# Minibinder variants against a RelE/StbE family toxin

The starting design is a 92-residue minibinder that lays its β-strands across helices and strands of its target, a bacterial addiction module toxin of the RelE/StbE family. All structures and binding effects described here are computed, and none has been measured.

Target sequence: MNQYEIIVSKSAAKELSKLPKQVNNKIIKAILALSGDPRPNGAKKLRGISENWRIRIGDYRVIYAVADEILVVDIRKVGHRKDIYE

Starting design: SDNVTVSALLSVRKLDDGSYRIEAWIVIEEGDDTKVYFVNIKIAPGGSRTIKIDGDDVYELTLLSAEEDDSGWVSLEFTVDGNPLNVRTELQ

Co-folded model of the target and the binder:
């Protein structure tokens, strides 16, 4: 069983602090779950040269990179779907 | 009393005096009850800080050890009222 370490970019942390508390709580729990499964059901792989993925929590999106070689999930963006394009 | 599971998303910066600045969303779960709070504290290995996480709840956060590696990562062993919280993250 692989356990991924999660890092949160400064910009993603700032966006998390702006969210309504109930939404913030759900997003935090979803991010933490990525440590055990970085590609959960409903995760979408994004195109590009990086291993970038997206999960949805209601109307919100989390964009993250997965580095399997070093077991890291890097949280890049958090925001409302209207503010996030993939 | 009841079993408590603690996890956290955190950002860690090393300070000039050898202590750490910890910004964290700490998740405390007990049965079906989940509490999430943001904390921003300065702490050194062996140190403890009293934190308030939900209403009148008071917790003691203790940093038992911090181990940095050559690549800019740190492994931190905490307890929250004796419950383990072990994290590894990139230093900011």
């Amino acid at each position: 069983m692989n356990q991924y370490e999660i890092i949160v970019s400064k910009s993603a942390a700032k966006e998390l602090s702006k969210l309504p508390k109930q939404v913030n709580n759900k997003i935090i729990k979803a991010i933490l779950a990525l440590s055990g499964d970085p590609r959960p059901n409903g995760a979408k792989k994004l195109r590009g040269i990086s291993e970038n993925w997206r999960i949805r929590i209601g109307d919100y999106r989390v964009i993250y990179a997965v580095a399997d070689e070093i077991l890291v999930v890097d949280i890049r963006k958090v925001g409302h779907r209207k503010d996030i394009y993939e | 009393s009841d079993n408590v599971t603690v996890s956290a998303l955190l950002s860690v910066r090393k300070l000039d005096d050898g202590s750490y600045r910890i910004e964290a969303w700490i998740v405390i779960e007990e049965g079906d009850d989940t509490k999430v709070y943001f904390v921003n504290i300065k702490i050194a290995p062996g140190g403890s800080r009293t934190i308030k996480i939900d209403g009148d709840d008071v917790y003691e956060l203790t940093l038992l050890s911090a181990e940095e590696d050559d690549s800019g990562w740190v492994s931190l062993e905490f307890t929250v009222d004796g419950n383990p919280l072990n994290v590894r993250t990139e230093l900011q």

Binder L9 sits among target I6, V8, I28, I31 and L32. Along the target's helices, binder W25 covers A13, L16, S17 and I28, and binder V27 meets L32. Binder E29 forms a salt bridge with target K29, which binder T34 also touches. Binder V36 rests on target N25 and makes a backbone hydrogen bond to target K21. On the target's strands, binder W73 lies over E5, I7 and V72, and binder R88 leans on E5.

Each trial edits the binder and is compared with the baseline, the best design so far.

## Trial 1: W25L

The predicted interface after W25L is much less stable. The tryptophan spans target A13, L16, S17 and I28, whereas the leucine variant has no reliable placement on the target. Leucine is still hydrophobic, but probably cannot cover this helical surface as a broad ring does. The starting design remains the baseline.

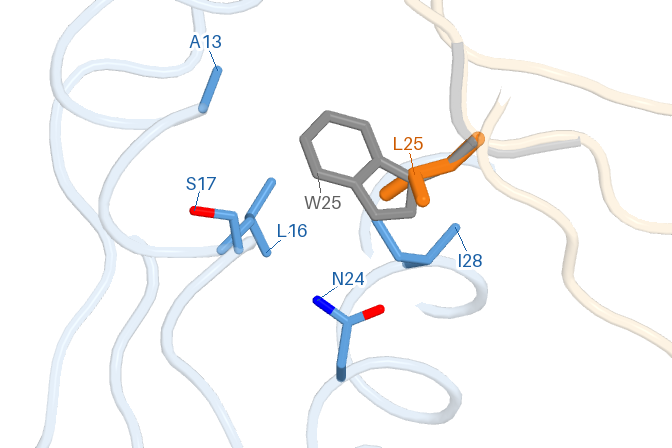
W25L laid onto the earlier design's pose, with the old side chain in gray, the new one in orange, and target A13, L16, S17, N24 and I28 in blue. The close-ups each come from a single predicted structure, whose polar contacts are dashed; only those that persist from model to model count as bonds in the text.

## Trial 2: W73S

Relative to the baseline, W73S is predicted to bind far worse. Tryptophan lies across target E5, I7 and V72, and with serine the binding mode becomes uncertain. A small hydroxyl side chain likely leaves the nonpolar part of this patch uncovered. The edit is dropped.

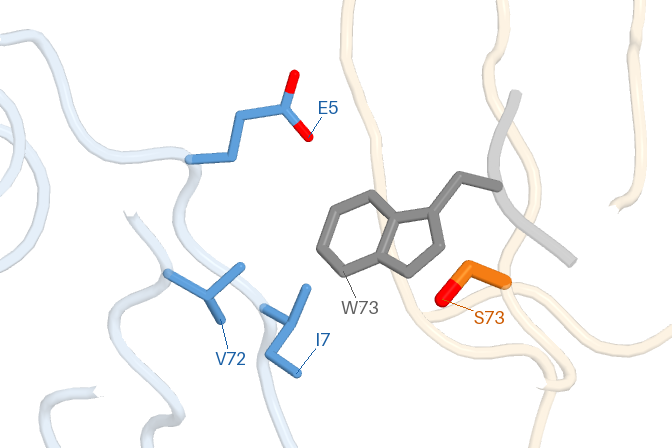
W73S beside target E5, I7 and V72.

## Trial 3: W25A

For predicted binding, W25A is strongly detrimental. A methyl group replaces the ring that reaches target A13, L16, S17 and I28, and no dependable complex emerges. Together with the leucine result, this suggests that the site needs a large contact surface. Binder W25 stays.

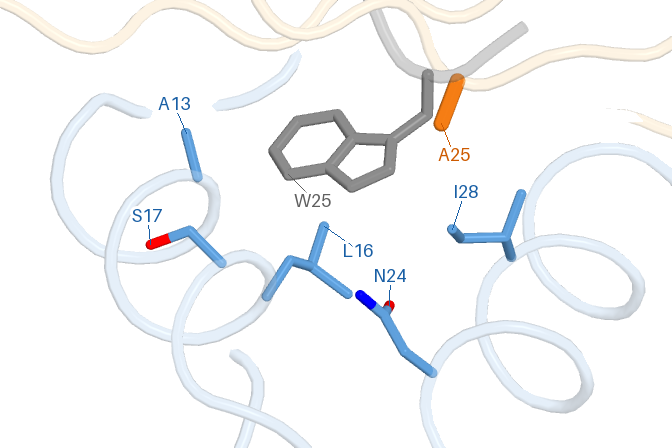
W25A among target A13, L16, S17, N24 and I28.

## Trial 4: Q92E

The modelled interface after Q92E is about as stable as before. Glutamine at the binder's C-terminus only grazes target V8, while glutamate forms a salt bridge with target K10. An ion pair at a chain end may barely repay the cost of shedding water and losing mobility. The edit is not kept.

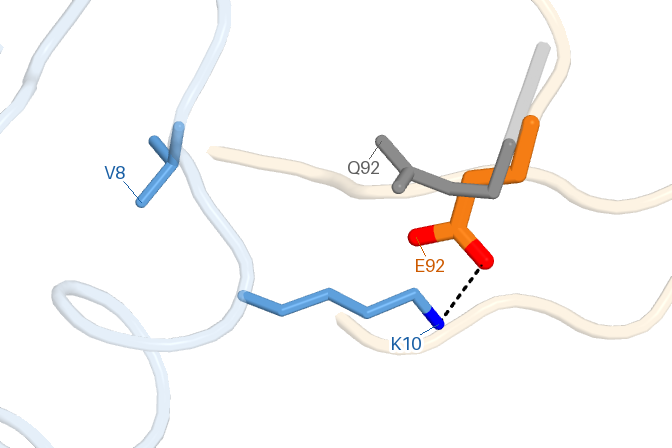
Q92E near target V8 and K10.

## Trial 5: R88Y

R88Y is expected to bind far worse than the baseline. Arginine rests against target E5, but the tyrosine variant cannot be placed with confidence. A bulky ring that cannot take a positive charge may be a poor partner for this acidic residue. The baseline is unchanged.

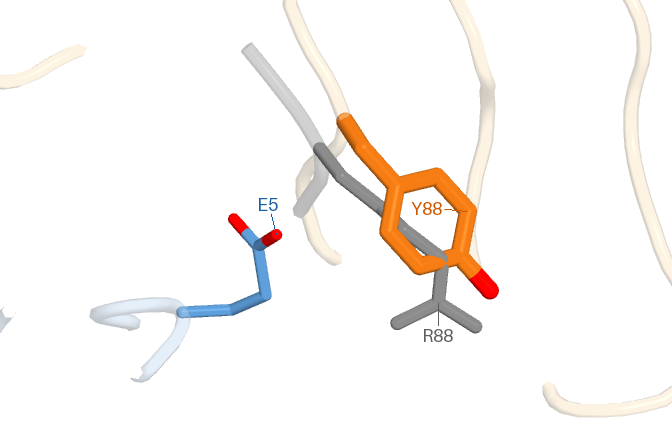
R88Y laid onto the earlier design's pose, beside target E5.

## Trial 6: Y37D

Y37D is strongly beneficial for predicted binding. Tyrosine, on the binder's third strand, has no lasting contact with the target. Aspartate forms a salt bridge with target K21, and neighboring binder V36 gains contact with target I28. The contacts alone do not separate the effect of the new charge from that of removing a bulky ring, which may let the strand settle more closely. Y37D enters the baseline.

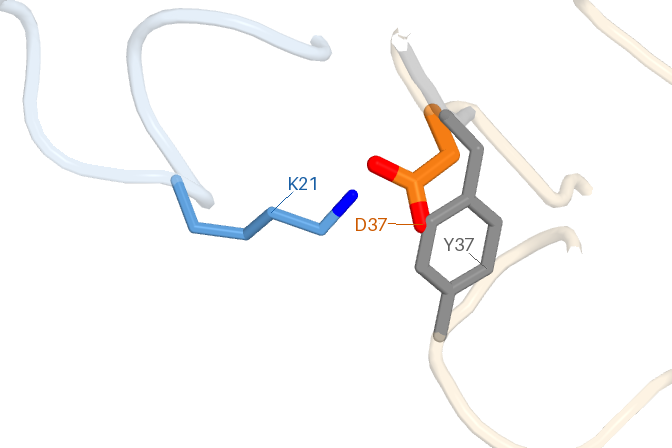
Y37D beside target K21.

## Trial 7: V27L

With V27L, the computed stability of the interface is about the same. Valine touches target L32, and the longer leucine also reaches target K29. Elsewhere, binder D54 loses a salt bridge with target K21, so the gain and loss may cancel. Binder V27 stays.

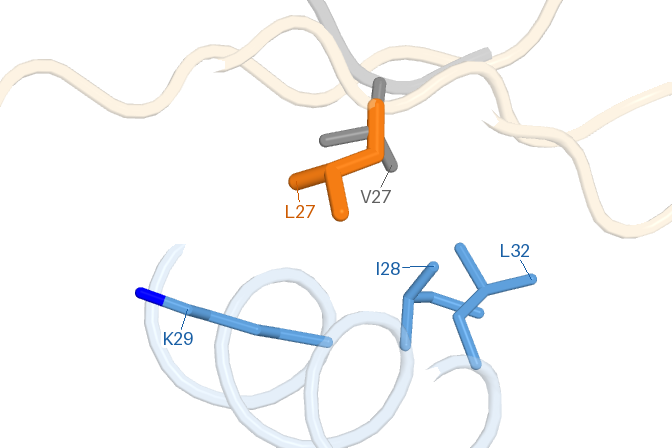
V27L facing target I28, K29 and L32.

## Trial 8: R88L

Compared with the baseline, R88L is predicted to bind much more weakly. Both arginine and leucine lie against target E5, so the contacts do not explain the drop. One possibility is that a purely nonpolar side chain shields the carboxylate from water without offering a polar partner. The edit is dropped.

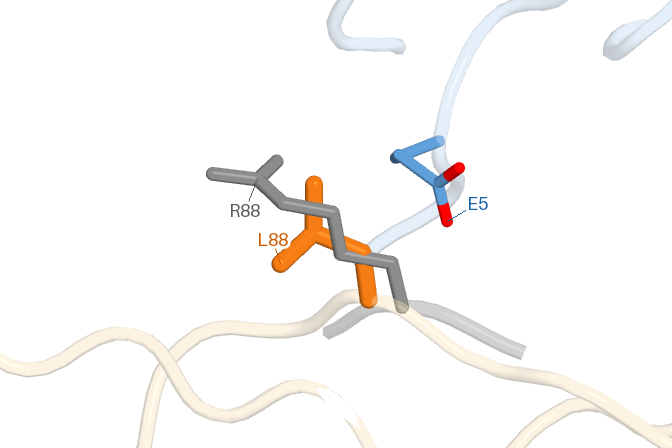
R88L next to target E5.

## Trial 9: W73R

W73R is highly detrimental to modelled binding. In this baseline, tryptophan covers target E5 and V72. Arginine trades that packing for a salt bridge with target E5, while binder E90 gains contact with target I7. As with serine, the likely problem is the loss of a broad nonpolar face, which an ion pair does not replace. Binder W73 stays.

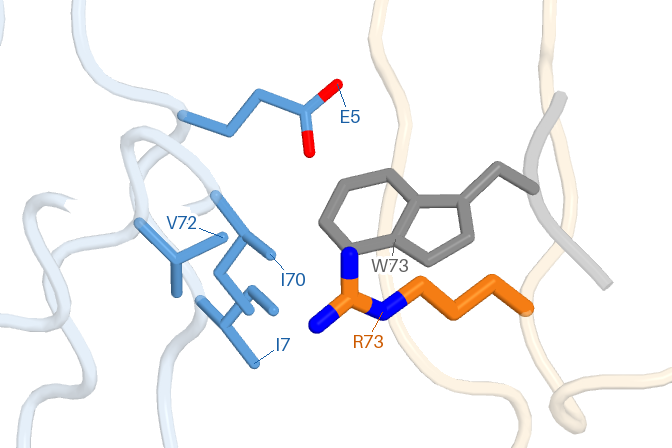
W73R with target E5, I7, I70 and V72.

## Trial 10: L9A

The interface after L9A is predicted to be far less stable. Leucine reaches from the binder's first strand into the cluster of target I6, I28, I31 and L32, and the alanine variant finds no well-defined pose. Alanine is probably too short to fill this hydrophobic space between target strand and helix. The edit is not kept.

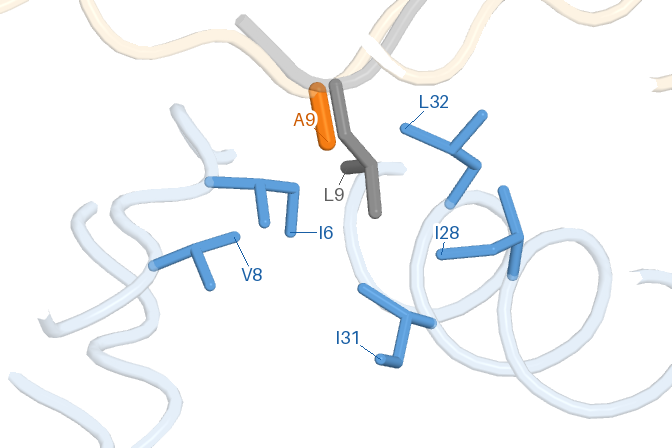
L9A among target I6, V8, I28, I31 and L32.

## Trial 11: A8P

Relative to the baseline, A8P is expected to bind far worse. Alanine only brushes target L32, yet proline leaves the whole binding mode uncertain. Proline lacks a backbone NH and restricts backbone angles, so it may distort the strand that presents binder L9. The baseline is unchanged.

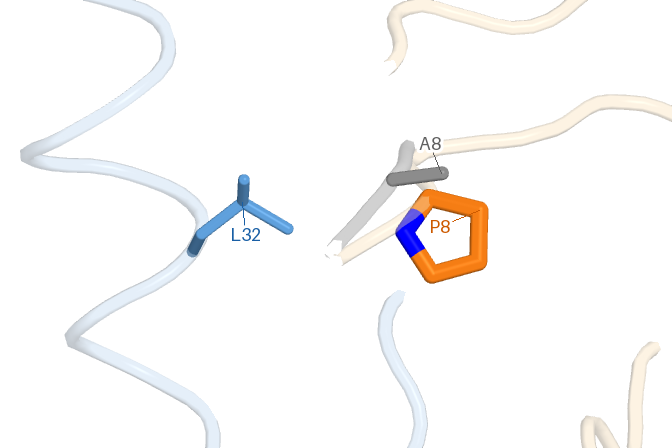
A8P near target L32.

## Trial 12: S7P

For computed binding, S7P is strongly detrimental. Serine has only marginal contact with target L32, and the proline variant has no reliable bound arrangement. With so little direct contact to lose, disruption of the binder's first strand is again the likelier cause. Binder S7 stays.

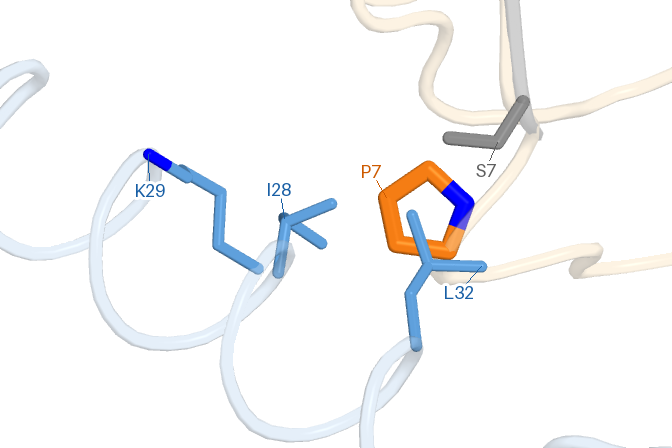
S7P laid onto the earlier design's pose, near target I28, K29 and L32.

## Trial 13: E90L

The predicted interface after E90L is more stable. Glutamate and leucine both just skim target I7, and binder V36 loses its contact with target I28, so the contacts do not account for the gain. It may help to remove a negative charge near the target's nonpolar I7 and acidic E5. E90L joins Y37D in the baseline.

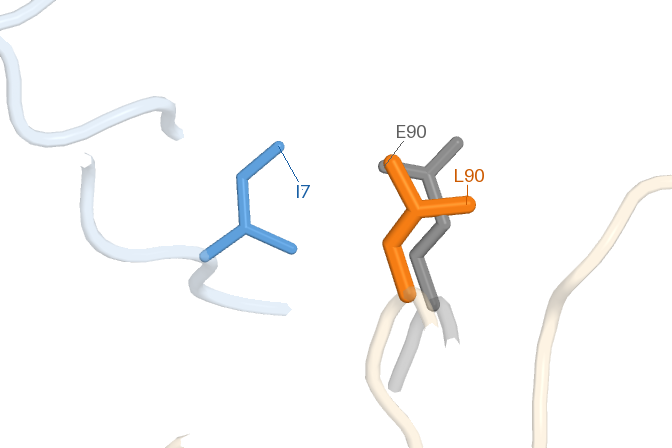
E90L beside target I7.

## Trial 14: V36L

V36L is predicted to bind about as well as the baseline. Leucine keeps valine's backbone hydrogen bond to target K21 and its contact with target N25, and adds target I28. A backbone bond needs no particular side chain, which may explain the tolerance, but the extra packing brings no clear benefit. The edit is not kept.

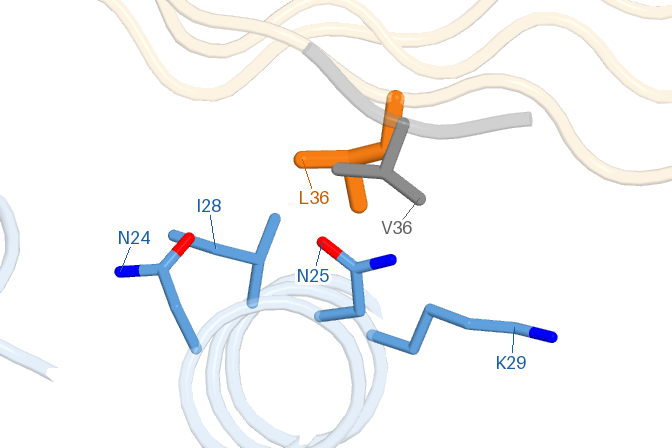
V36L along target N24, N25, I28 and K29.

## Trial 15: W25I

W25I is severely detrimental to predicted binding. Tryptophan here lies against target L16, S17 and I28, while isoleucine yields no trustworthy pose. Leucine, alanine and isoleucine all fall far short, suggesting that the indole's size, flatness and perhaps its NH matter beyond simple hydrophobicity. The baseline keeps its tryptophan.

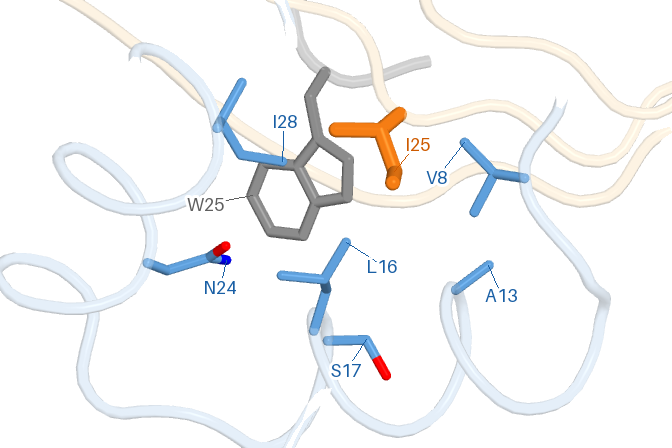
W25I among target V8, A13, L16, S17, N24 and I28.

## Trial 16: S11L

With S11L, the modelled interface is more stable. Serine scarcely reaches target V8, whereas leucine settles against target V8, K10 and A13. Binder V36 regains target I28, and binder W73 loses target E5. Leucine probably extends the hydrophobic surface beside binder L9, using the aliphatic part of the target's lysine as well. S11L is carried forward with Y37D and E90L.

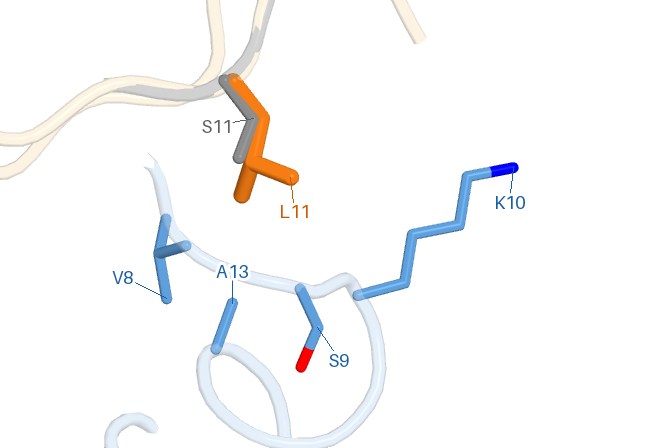
S11L with target V8, S9, K10 and A13.

## Trial 17: R88H

Relative to the baseline, R88H is expected to bind about the same. Histidine rests on target E5 as arginine does, and binder W73 recovers its own contact with that residue. Unlike tyrosine and leucine, which were tried on earlier baselines, histidine offers nitrogen donors and can take a positive charge, which may suit the carboxylate. Binder R88 stays.

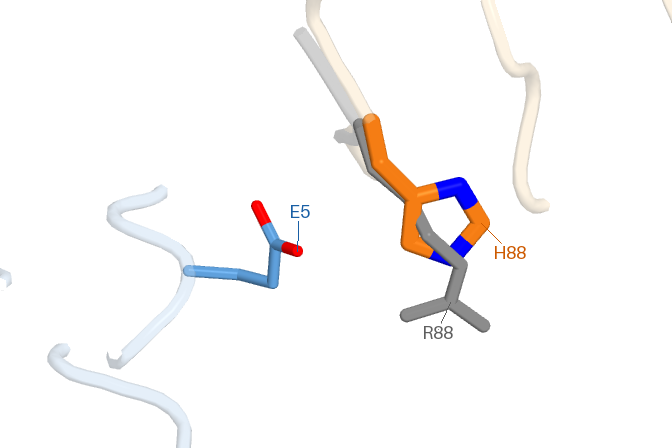
R88H beside target E5.

## Trial 18: D37P

For predicted binding, D37P is roughly neutral. In this baseline, aspartate makes only glancing contact with target K21, and proline has no persistent target contact. This suggests that the earlier gain from Y37D owes more to removing tyrosine than to the salt bridge. It also shows that the predicted cost of proline depends on its position. The edit is not kept.

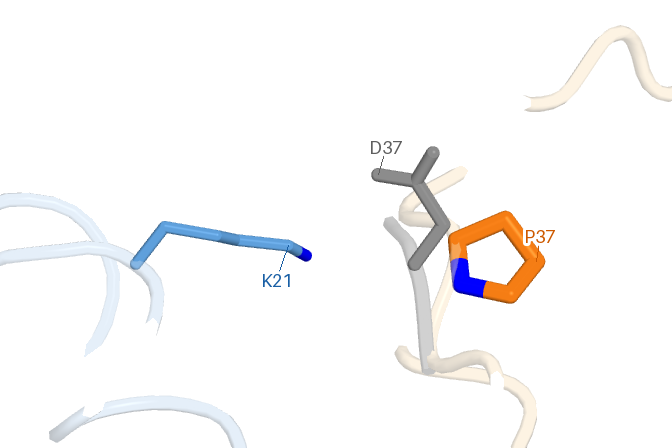
D37P near target K21.

## Trial 19: L9P

The computed interface after L9P is much less stable. Leucine contacts target V8 and I31, while proline shifts to target I28 and L32, and binder S7 also comes to rest on the latter. Binder L11 loses target V8, and binder W25 loses both its packing against target S17 and a hydrogen bond to target N24. Proline plausibly deforms the first strand and unseats the neighboring side chains. The edit is dropped.

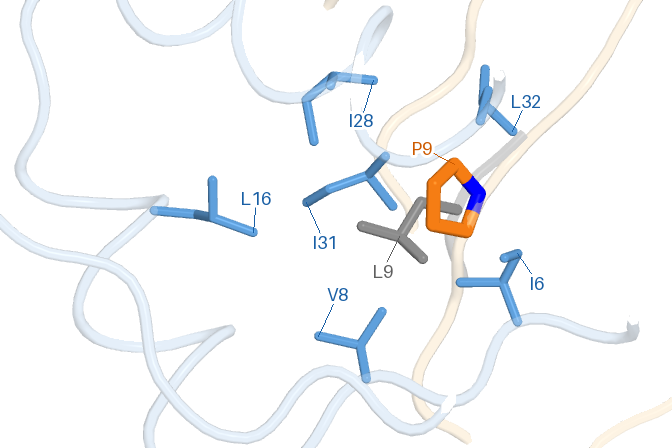
L9P among target I6, V8, L16, I28, I31 and L32.

## The design with S11L, Y37D and E90L

The best design of the series carries S11L, Y37D and E90L. It has a confidently modelled interface and is predicted to bind far better than the start.

Final design: SDNVTVSALLLVRKLDDGSYRIEAWIVIEEGDDTKVDFVNIKIAPGGSRTIKIDGDDVYELTLLSAEEDDSGWVSLEFTVDGNPLNVRTLLQ

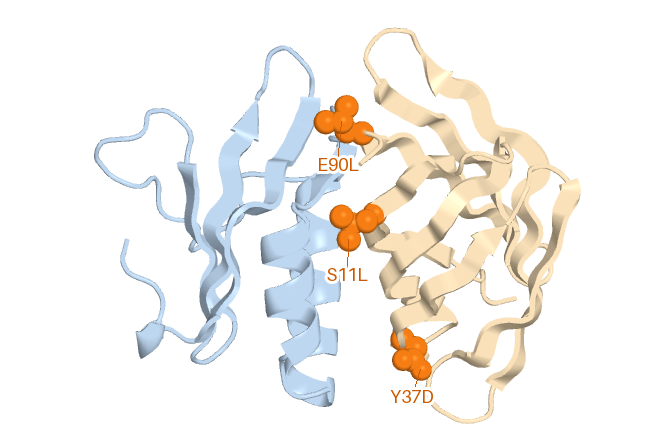
The whole final complex, with the target in pale blue, the binder in pale orange, and the side chains that differ from the start as orange spheres.

## What this target wants from a binder

The predictions favor an interface carried by large hydrophobic side chains. Binder position 25 wants tryptophan, which covers target A13, L16, S17 and I28 and hydrogen-bonds to target N24. Binder position 73 wants tryptophan too, over target I7 and V72. Leucine is favored at binder position 9, against target V8 and I31, and at binder position 11, against target V8, K10 and A13.

Around this core, the predictions favor arginine or histidine at binder position 88, facing target E5. They prefer leucine to glutamate at binder position 90, and a compact residue to tyrosine at binder position 37. Valine and leucine serve about equally at binder positions 27 and 36.

The edits to avoid are replacing either tryptophan, shortening binder L9, putting leucine or tyrosine at binder position 88, and placing proline at binder positions 7 to 9. An added salt bridge is no assurance of better predicted binding, especially when it displaces hydrophobic packing.